The target is a STAS/SEC14 domain-containing protein from Cytophagales, possibly just one domain of it. The site spans helical surface and neighboring strands and loops, and the binder is a 114-residue nanobody.

Target: MPNVLAYSRVYFENASGSVAEHPEGFAVLSWHKGPRHLNDFKAVLNHLDRLLRLRNWSKLLADQQLMTPFTPEETAWVMQDWLPRAVGEGPYRYAAVILPLDVFARLASQSVLSESQKKFVAYQHCATEAEAVQWLRQLG

Starting nanobody: QVQLQESGGGLVQAGGSLRLSCAASGSSIEGLLAGWYRQAPGKQREFVAISVGSTTRYAGSVKGRFTISRDNAKNTVYLQMNSLEPEDTAVYYCNVIEPGRDYWGQGTQVTVSA

This is the structural model for those sequences.
Amino acid sequence: MPNVLAYSRVYFENASGSVAEHPEGFAVLSWHKGPRHLNDFKAVLNHLDRLLRLRNWSKLLADQQLMTPFTPEETAWVMQDWLPRAVGEGPYRYAAVILPLDVFARLASQSVLSESQKKFVAYQHCATEAEAVQWLRQLG
Amino acid sequence: QVQLQESGGGLVQAGGSLRLSCAASGSSIEGLLAGWYRQAPGKQREFVAISVGSTTRYAGSVKGRFTISRDNAKNTVYLQMNSLEPEDTAVYYCNVIEPGRDYWGQGTQVTVSA
């Protein structure tokens, strides 16, 4: 069974999640389950932004399978601070998002943040790692 | 499809002001990330200012002197440049980003004489 993170080199990790480099030239963001401190959440994303700029990479695989839904504070910061920086100042353009396995959590995730984020990047919602990798490969 | 046409560049003395305009056609740019970037000779293109929704951000070197704004009715993005310095000399580019696509203008030259 493919495991995207097993083929990736960890760039940064804390209690909230990890950022890794995939050999095919995209970043892998994996959110850990459980509650998050806001500063840890921001640190994960700030390091992701740094990695994408360092490598001049436009593609992200975001694994949300175990993720606690974004809080209002996290959503506001992502939309008002992080995304404008990562997209406007940096090369971030494409995200393959592996949605939560729970159908209920999946619907909640799709209805709020996905609608807002579609103004910044091309998003593809995926059920599996294989689907996510395949979509990123097709972008060239 | 979005086409961007920049205007307002030129030669100005240090301490002077210019207003750059970026007129978009083809589709509305309301709600999209729009920005200004510049490239001086021999340097990489660098971020100047961006606007999306109510959010604006500026490079440290221009904060307080430059203001990005929009007129959605005219589908246009502006950069008001005040207190210009010789180091502001560059080709200024407008950029609009929609998911999966970047649109760039042709660039407009700004030259600030001492």

Nothing here rests on binding measurements, as every structure and outcome is a prediction. Numbering runs sequentially along each chain rather than following an antibody scheme.

At the start, the nanobody's Leu33, Ile50 and Val52 cover a patch formed by target Pro84, Val87, Gly88 and Phe120. Framework Tyr37 hydrogen-bonds to the backbone of target Gly88, and Phe47 rests on target Glu89. Nanobody Arg57 and Asp102 form salt bridges with target Glu89 and Arg93, respectively. All substitutions are in the nanobody, and each design is built on and compared with the best so far, the working design.

The first design combines Leu32Phe, Thr55Ile and Pro99Arg, and computed binding goes up sharply. Phe32 in CDR1 and Ile55 in CDR2 pack against target Lys119 and Gln80, respectively, which their predecessors only grazed. In CDR3, Pro99 lay against target Lys119 and Val121, whereas Arg99 makes backbone hydrogen bonds with Lys119 and Ala122. Gly100 gains one with target Phe120, and Ile97 reaches target Arg93. Removing proline frees a backbone NH, which may help the loop pair with the target, though this design cannot apportion credit. All three substitutions enter the working design.

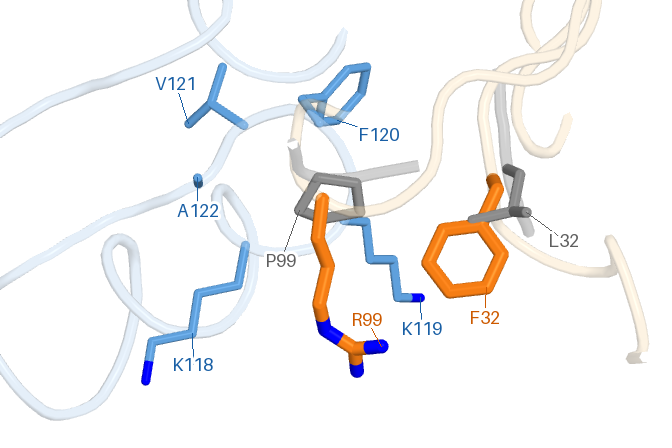
Pro99Arg and Leu32Phe beside target Lys118 to Ala122, with old side chains gray, new ones orange and target residues blue. In every panel, a dashed line is a polar contact in that particular model; some don't hold up in repeat predictions, and the text doesn't count them.

With Arg99Gln, computed binding is essentially unchanged. Glutamine keeps the backbone bond to target Ala122, loses the one to Lys119 and leans on Lys118. A positive charge therefore seems dispensable here. The working design keeps Arg99.

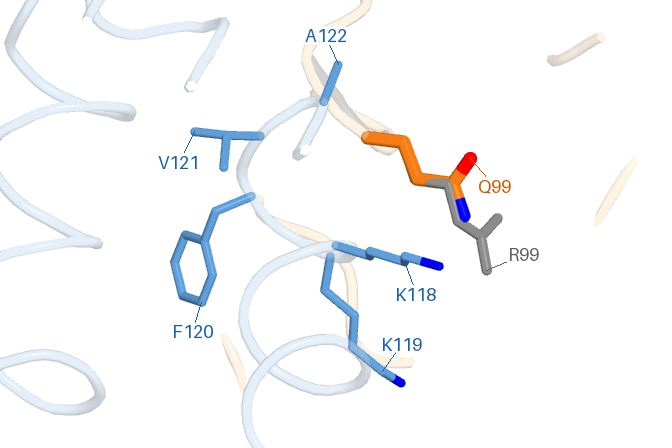
Arg99Gln alongside target Lys118 to Ala122.

Reverting with Phe32Leu sends computed binding far down. Leucine hardly reaches target Lys119, and nanobody Ile97 loses its contact with target Arg93. This isolates Phe32 as important, probably because its broad ring offers more surface to the lysine's hydrocarbon stem.

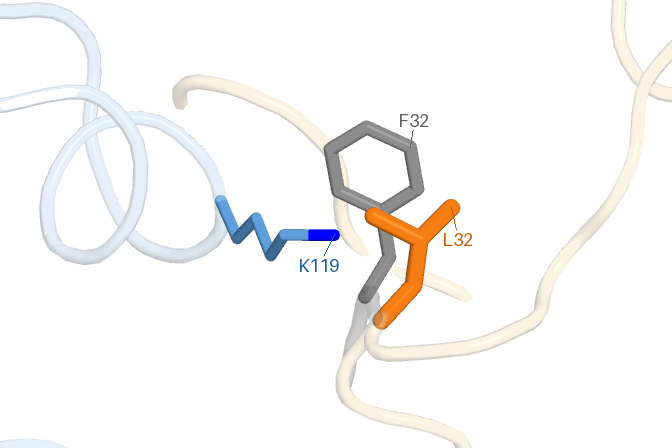
Phe32Leu next to target Lys119.

Next come Gly31Trp, Phe32Leu and Arg99Asp, and computed binding falls steeply. No reliable pose emerges, so there are no new contacts to read. Losing Phe32 is already costly alone, which leaves the effects of the tryptophan and aspartate unknown.

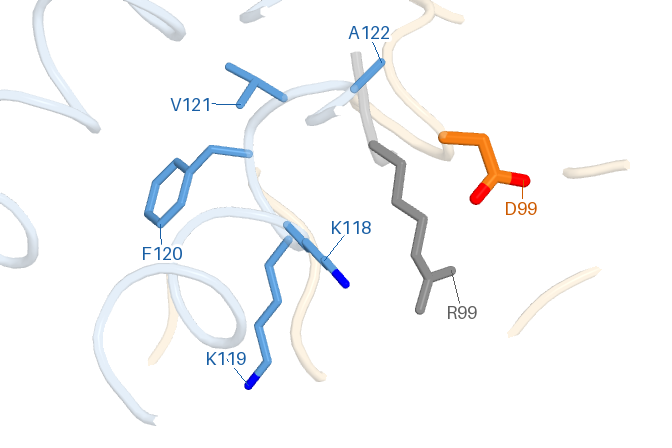
Arg99Asp near target Lys118 to Ala122, with the variant overlaid on the earlier pose.

Leu33Ile, Val52Ile and Arg57Lys together take computed binding down. Ile33 holds target Val87 and Phe120 but loses Gly88, while Ile52 keeps valine's partners. In the working design, Arg57 bridges both Asp81 and Glu89 of the target, despite lying against positively charged Arg85. Lys57 bridges only Asp81 and packs on Pro84. Nanobody Arg99 also loses its bond to target Ala122. Any of these losses could contribute.

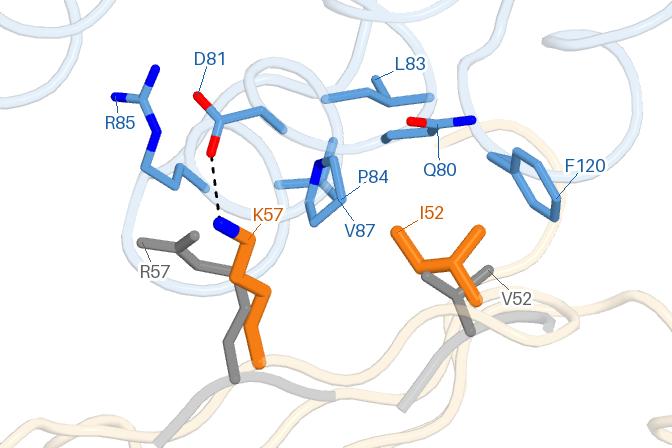
Arg57Lys and Val52Ile with target Asp81, Pro84, Arg85, Phe120 and their neighbors.

Computed binding drops heavily with Asp102Tyr in CDR3. Tyrosine packs on target Arg93 and hydrogen-bonds to it, but cannot replace aspartate's salt bridge. The backbone bonds from nanobody Arg99 to target Ala122 and from Gly100 to target Phe120 also vanish, suggesting that the charge pair helps hold the loop in place.

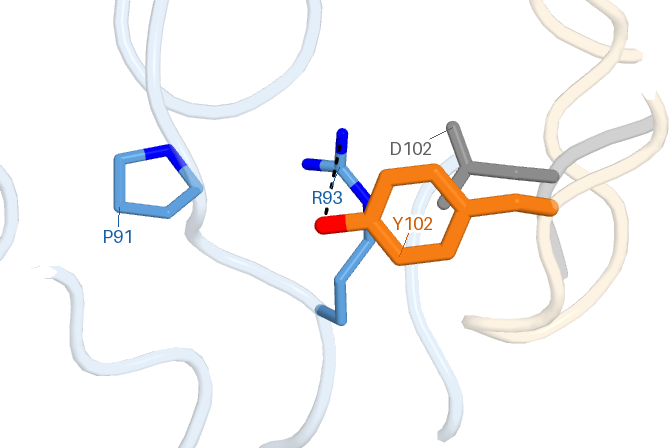
Asp102Tyr near target Pro91 and Arg93.

Arg57Lys by itself brings a large fall in computed binding. The complex has no dependable pose. Arginine's wide guanidinium group can plausibly span target Asp81 and Glu89 where lysine's single amine cannot. The contacts do not explain why lysine fares less badly alongside the two isoleucine substitutions.

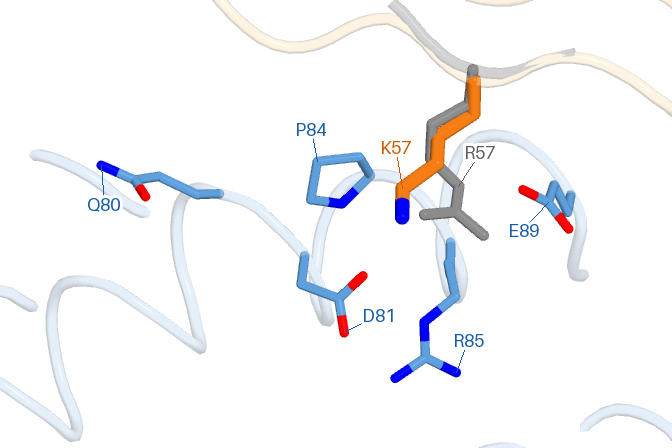
Arg57Lys near target Asp81, Arg85 and Glu89, with the variant overlaid on the earlier pose.

For Gly31Glu, Val52Leu and Gly100Ala, computed binding goes down a long way. Glu31 adds a salt bridge to target Lys119, which glycine only brushed. Ala100 keeps the backbone bond to target Phe120 and adds packing on Arg93, Tyr94 and Ala122. However, Leu52 loses target Pro84, and Arg99 loses its bond to target Ala122. The new contacts evidently do not compensate, though no single substitution can be blamed.

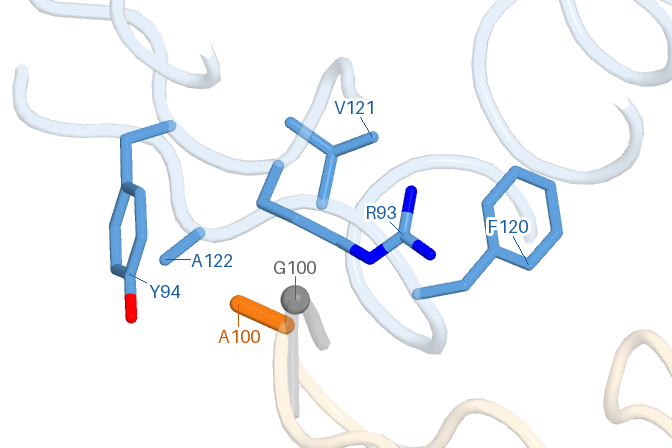
Gly100Ala among target Arg93, Tyr94 and Phe120 to Ala122.

Gly100Glu lowers computed binding greatly. The backbone bond to target Phe120 is gone, and glutamate only skims target Ala122, Tyr123, Gln124 and Trp135. The nanobody also shifts, with Leu33 leaving target Gly88 and Val52 leaving target Pro84. The original pose may have little room for this side chain.

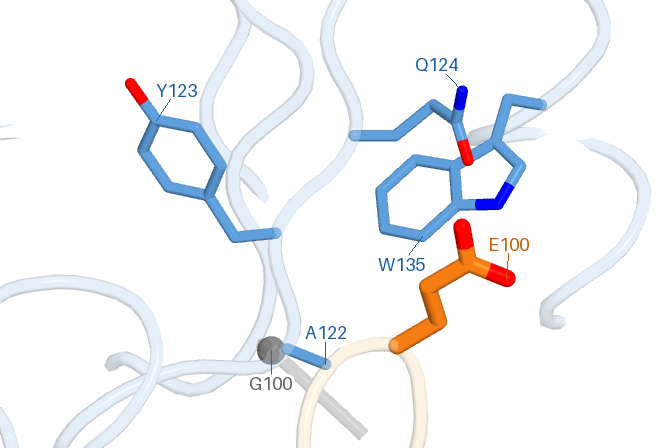
Gly100Glu near target Ala122, Tyr123, Gln124 and Trp135, with the old binder overlaid on the new pose.

With Glu98Arg in CDR3, computed binding goes up. Both residues make only glancing contact with target Lys119, so the contacts do not explain the gain, and simple charge pairing would favor glutamate. An effect on the loop's own shape is possible. Arg98 joins the working design.

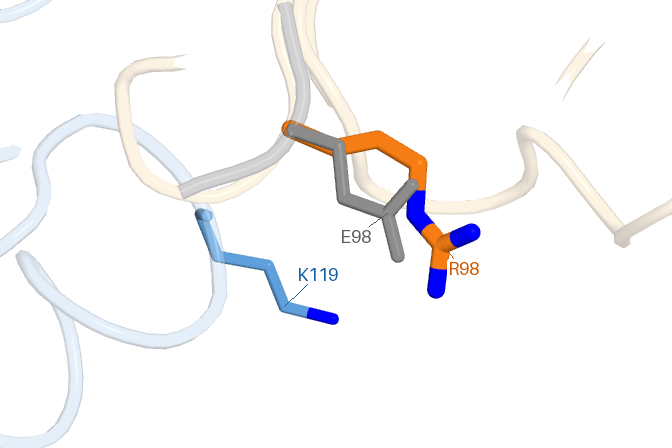
Glu98Arg beside target Lys119.

Combining Leu33Ile, Ile55Leu and Asp102Tyr pushes computed binding far down. No trustworthy pose is found. The substitutions alter residues facing the target's hydrophobic patch, Gln80 and Arg93, and Asp102Tyr alone has already proved very costly.

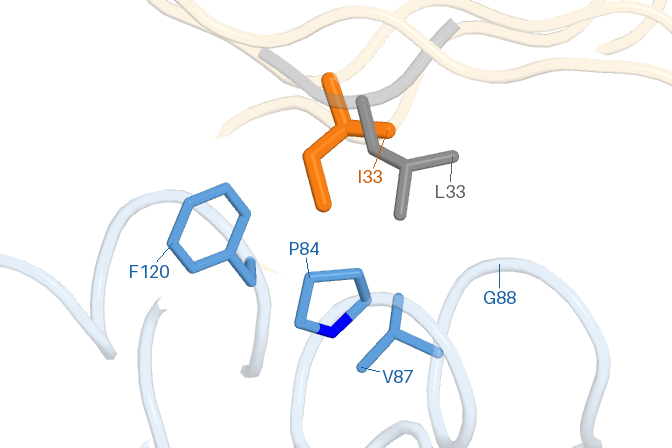
Leu33Ile with target Pro84, Val87, Gly88 and Phe120.

Computed binding also goes down with Ile55Leu alone. Leucine packs on target Pro84 instead of Gln80. The two side chains are equally large and similarly hydrophobic, so isoleucine's branching near the backbone probably positions it better.

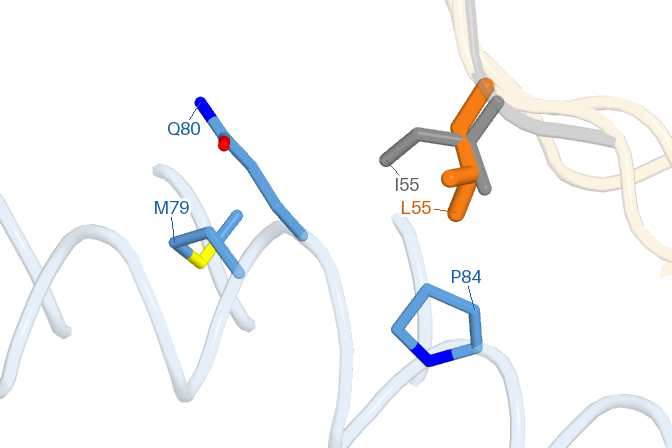
Ile55Leu near target Met79, Gln80 and Pro84.

Ile97Leu produces a steep decline in computed binding. Leucine retains target Val87 and Arg93 and adds Phe120, but nanobody Leu33 loses Val87. The reshaped side chain may disturb its neighbor's fit on their shared patch.

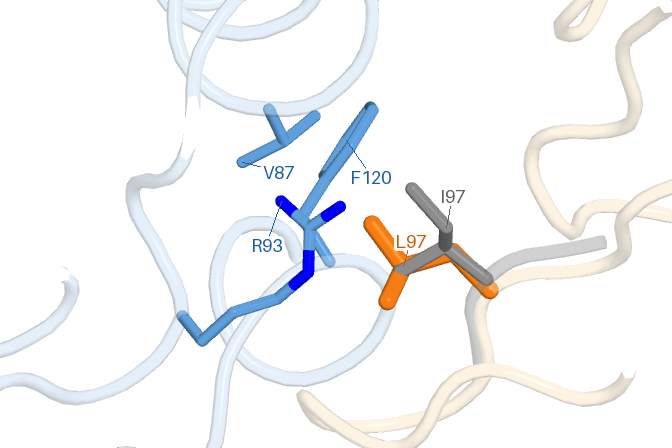
Ile97Leu with target Val87, Arg93 and Phe120.

Under Gly100Asn, computed binding goes down sharply. Glycine bonded to the backbone of target Phe120, whereas this variant cannot be placed with confidence. Asparagine can often adopt glycine-like backbone angles, so lack of space may be the trouble.

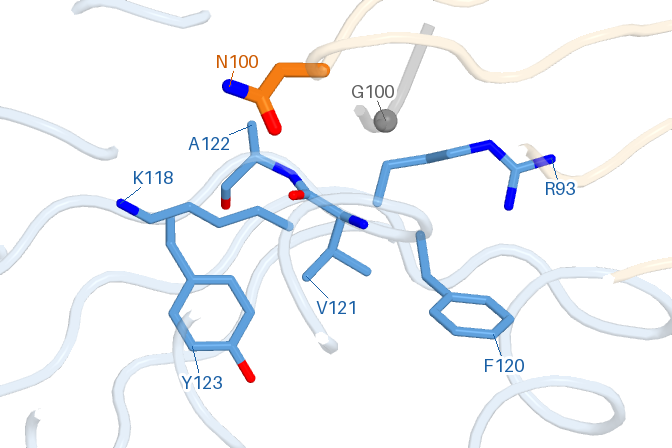
Gly100Asn near target Arg93, Lys118 and Phe120 to Tyr123.

Gly100Arg takes computed binding far down. Again, no convincing pose is found. Acidic, neutral and basic replacements all fare poorly, which points to glycine's small size or flexibility rather than to charge.

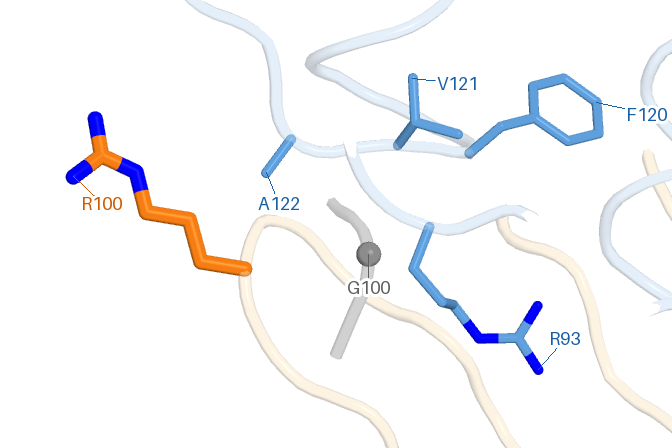
Gly100Arg near target Arg93 and Phe120 to Ala122, with the variant overlaid on the earlier pose.

The best design overall carries Leu32Phe, Thr55Ile, Glu98Arg and Pro99Arg. Its computed binding is far above the start's, and its interface is predicted with confidence.

Final nanobody: QVQLQESGGGLVQAGGSLRLSCAASGSSIEGFLAGWYRQAPGKQREFVAISVGSITRYAGSVKGRFTISRDNAKNTVYLQMNSLEPEDTAVYYCNVIRRGRDYWGQGTQVTVSA

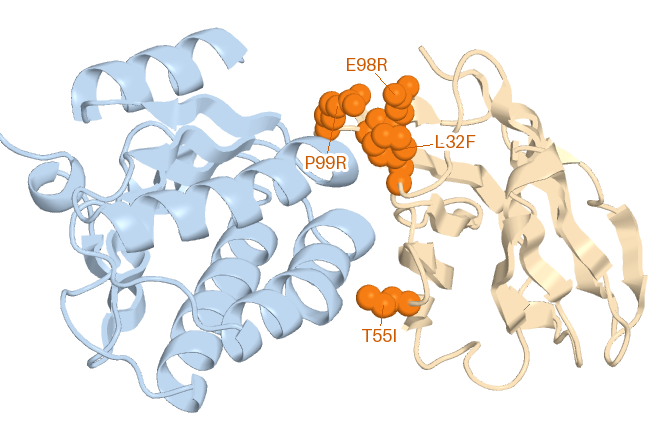
The final complex, with the target pale blue, the nanobody pale orange and side chains that differ from the start as orange spheres.

For this target, the predictions favor a closely fitted hydrophobic surface over its Pro84, Val87, Gly88 and Phe120, supplied by nanobody Leu33, Ile50, Val52 and Ile97 and flanked by Tyr37 and Phe47. They favor phenylalanine at 32 against target Lys119 and isoleucine at 55 against target Gln80. The preferred charges are nanobody Arg57 between target Asp81 and Glu89, and Asp102 opposite target Arg93.

In CDR3, the predictions favor backbone pairing with target Phe120 and Ala122, using glycine at 100 and either arginine or glutamine at 99. Arginine is preferred to glutamate at 98, for unclear reasons. They argue against adding a side chain at 100, giving up the salt bridges at 57 or 102, or treating similar residues as interchangeable: leucine at 32, 55 or 97 and lysine at 57 each lower computed binding.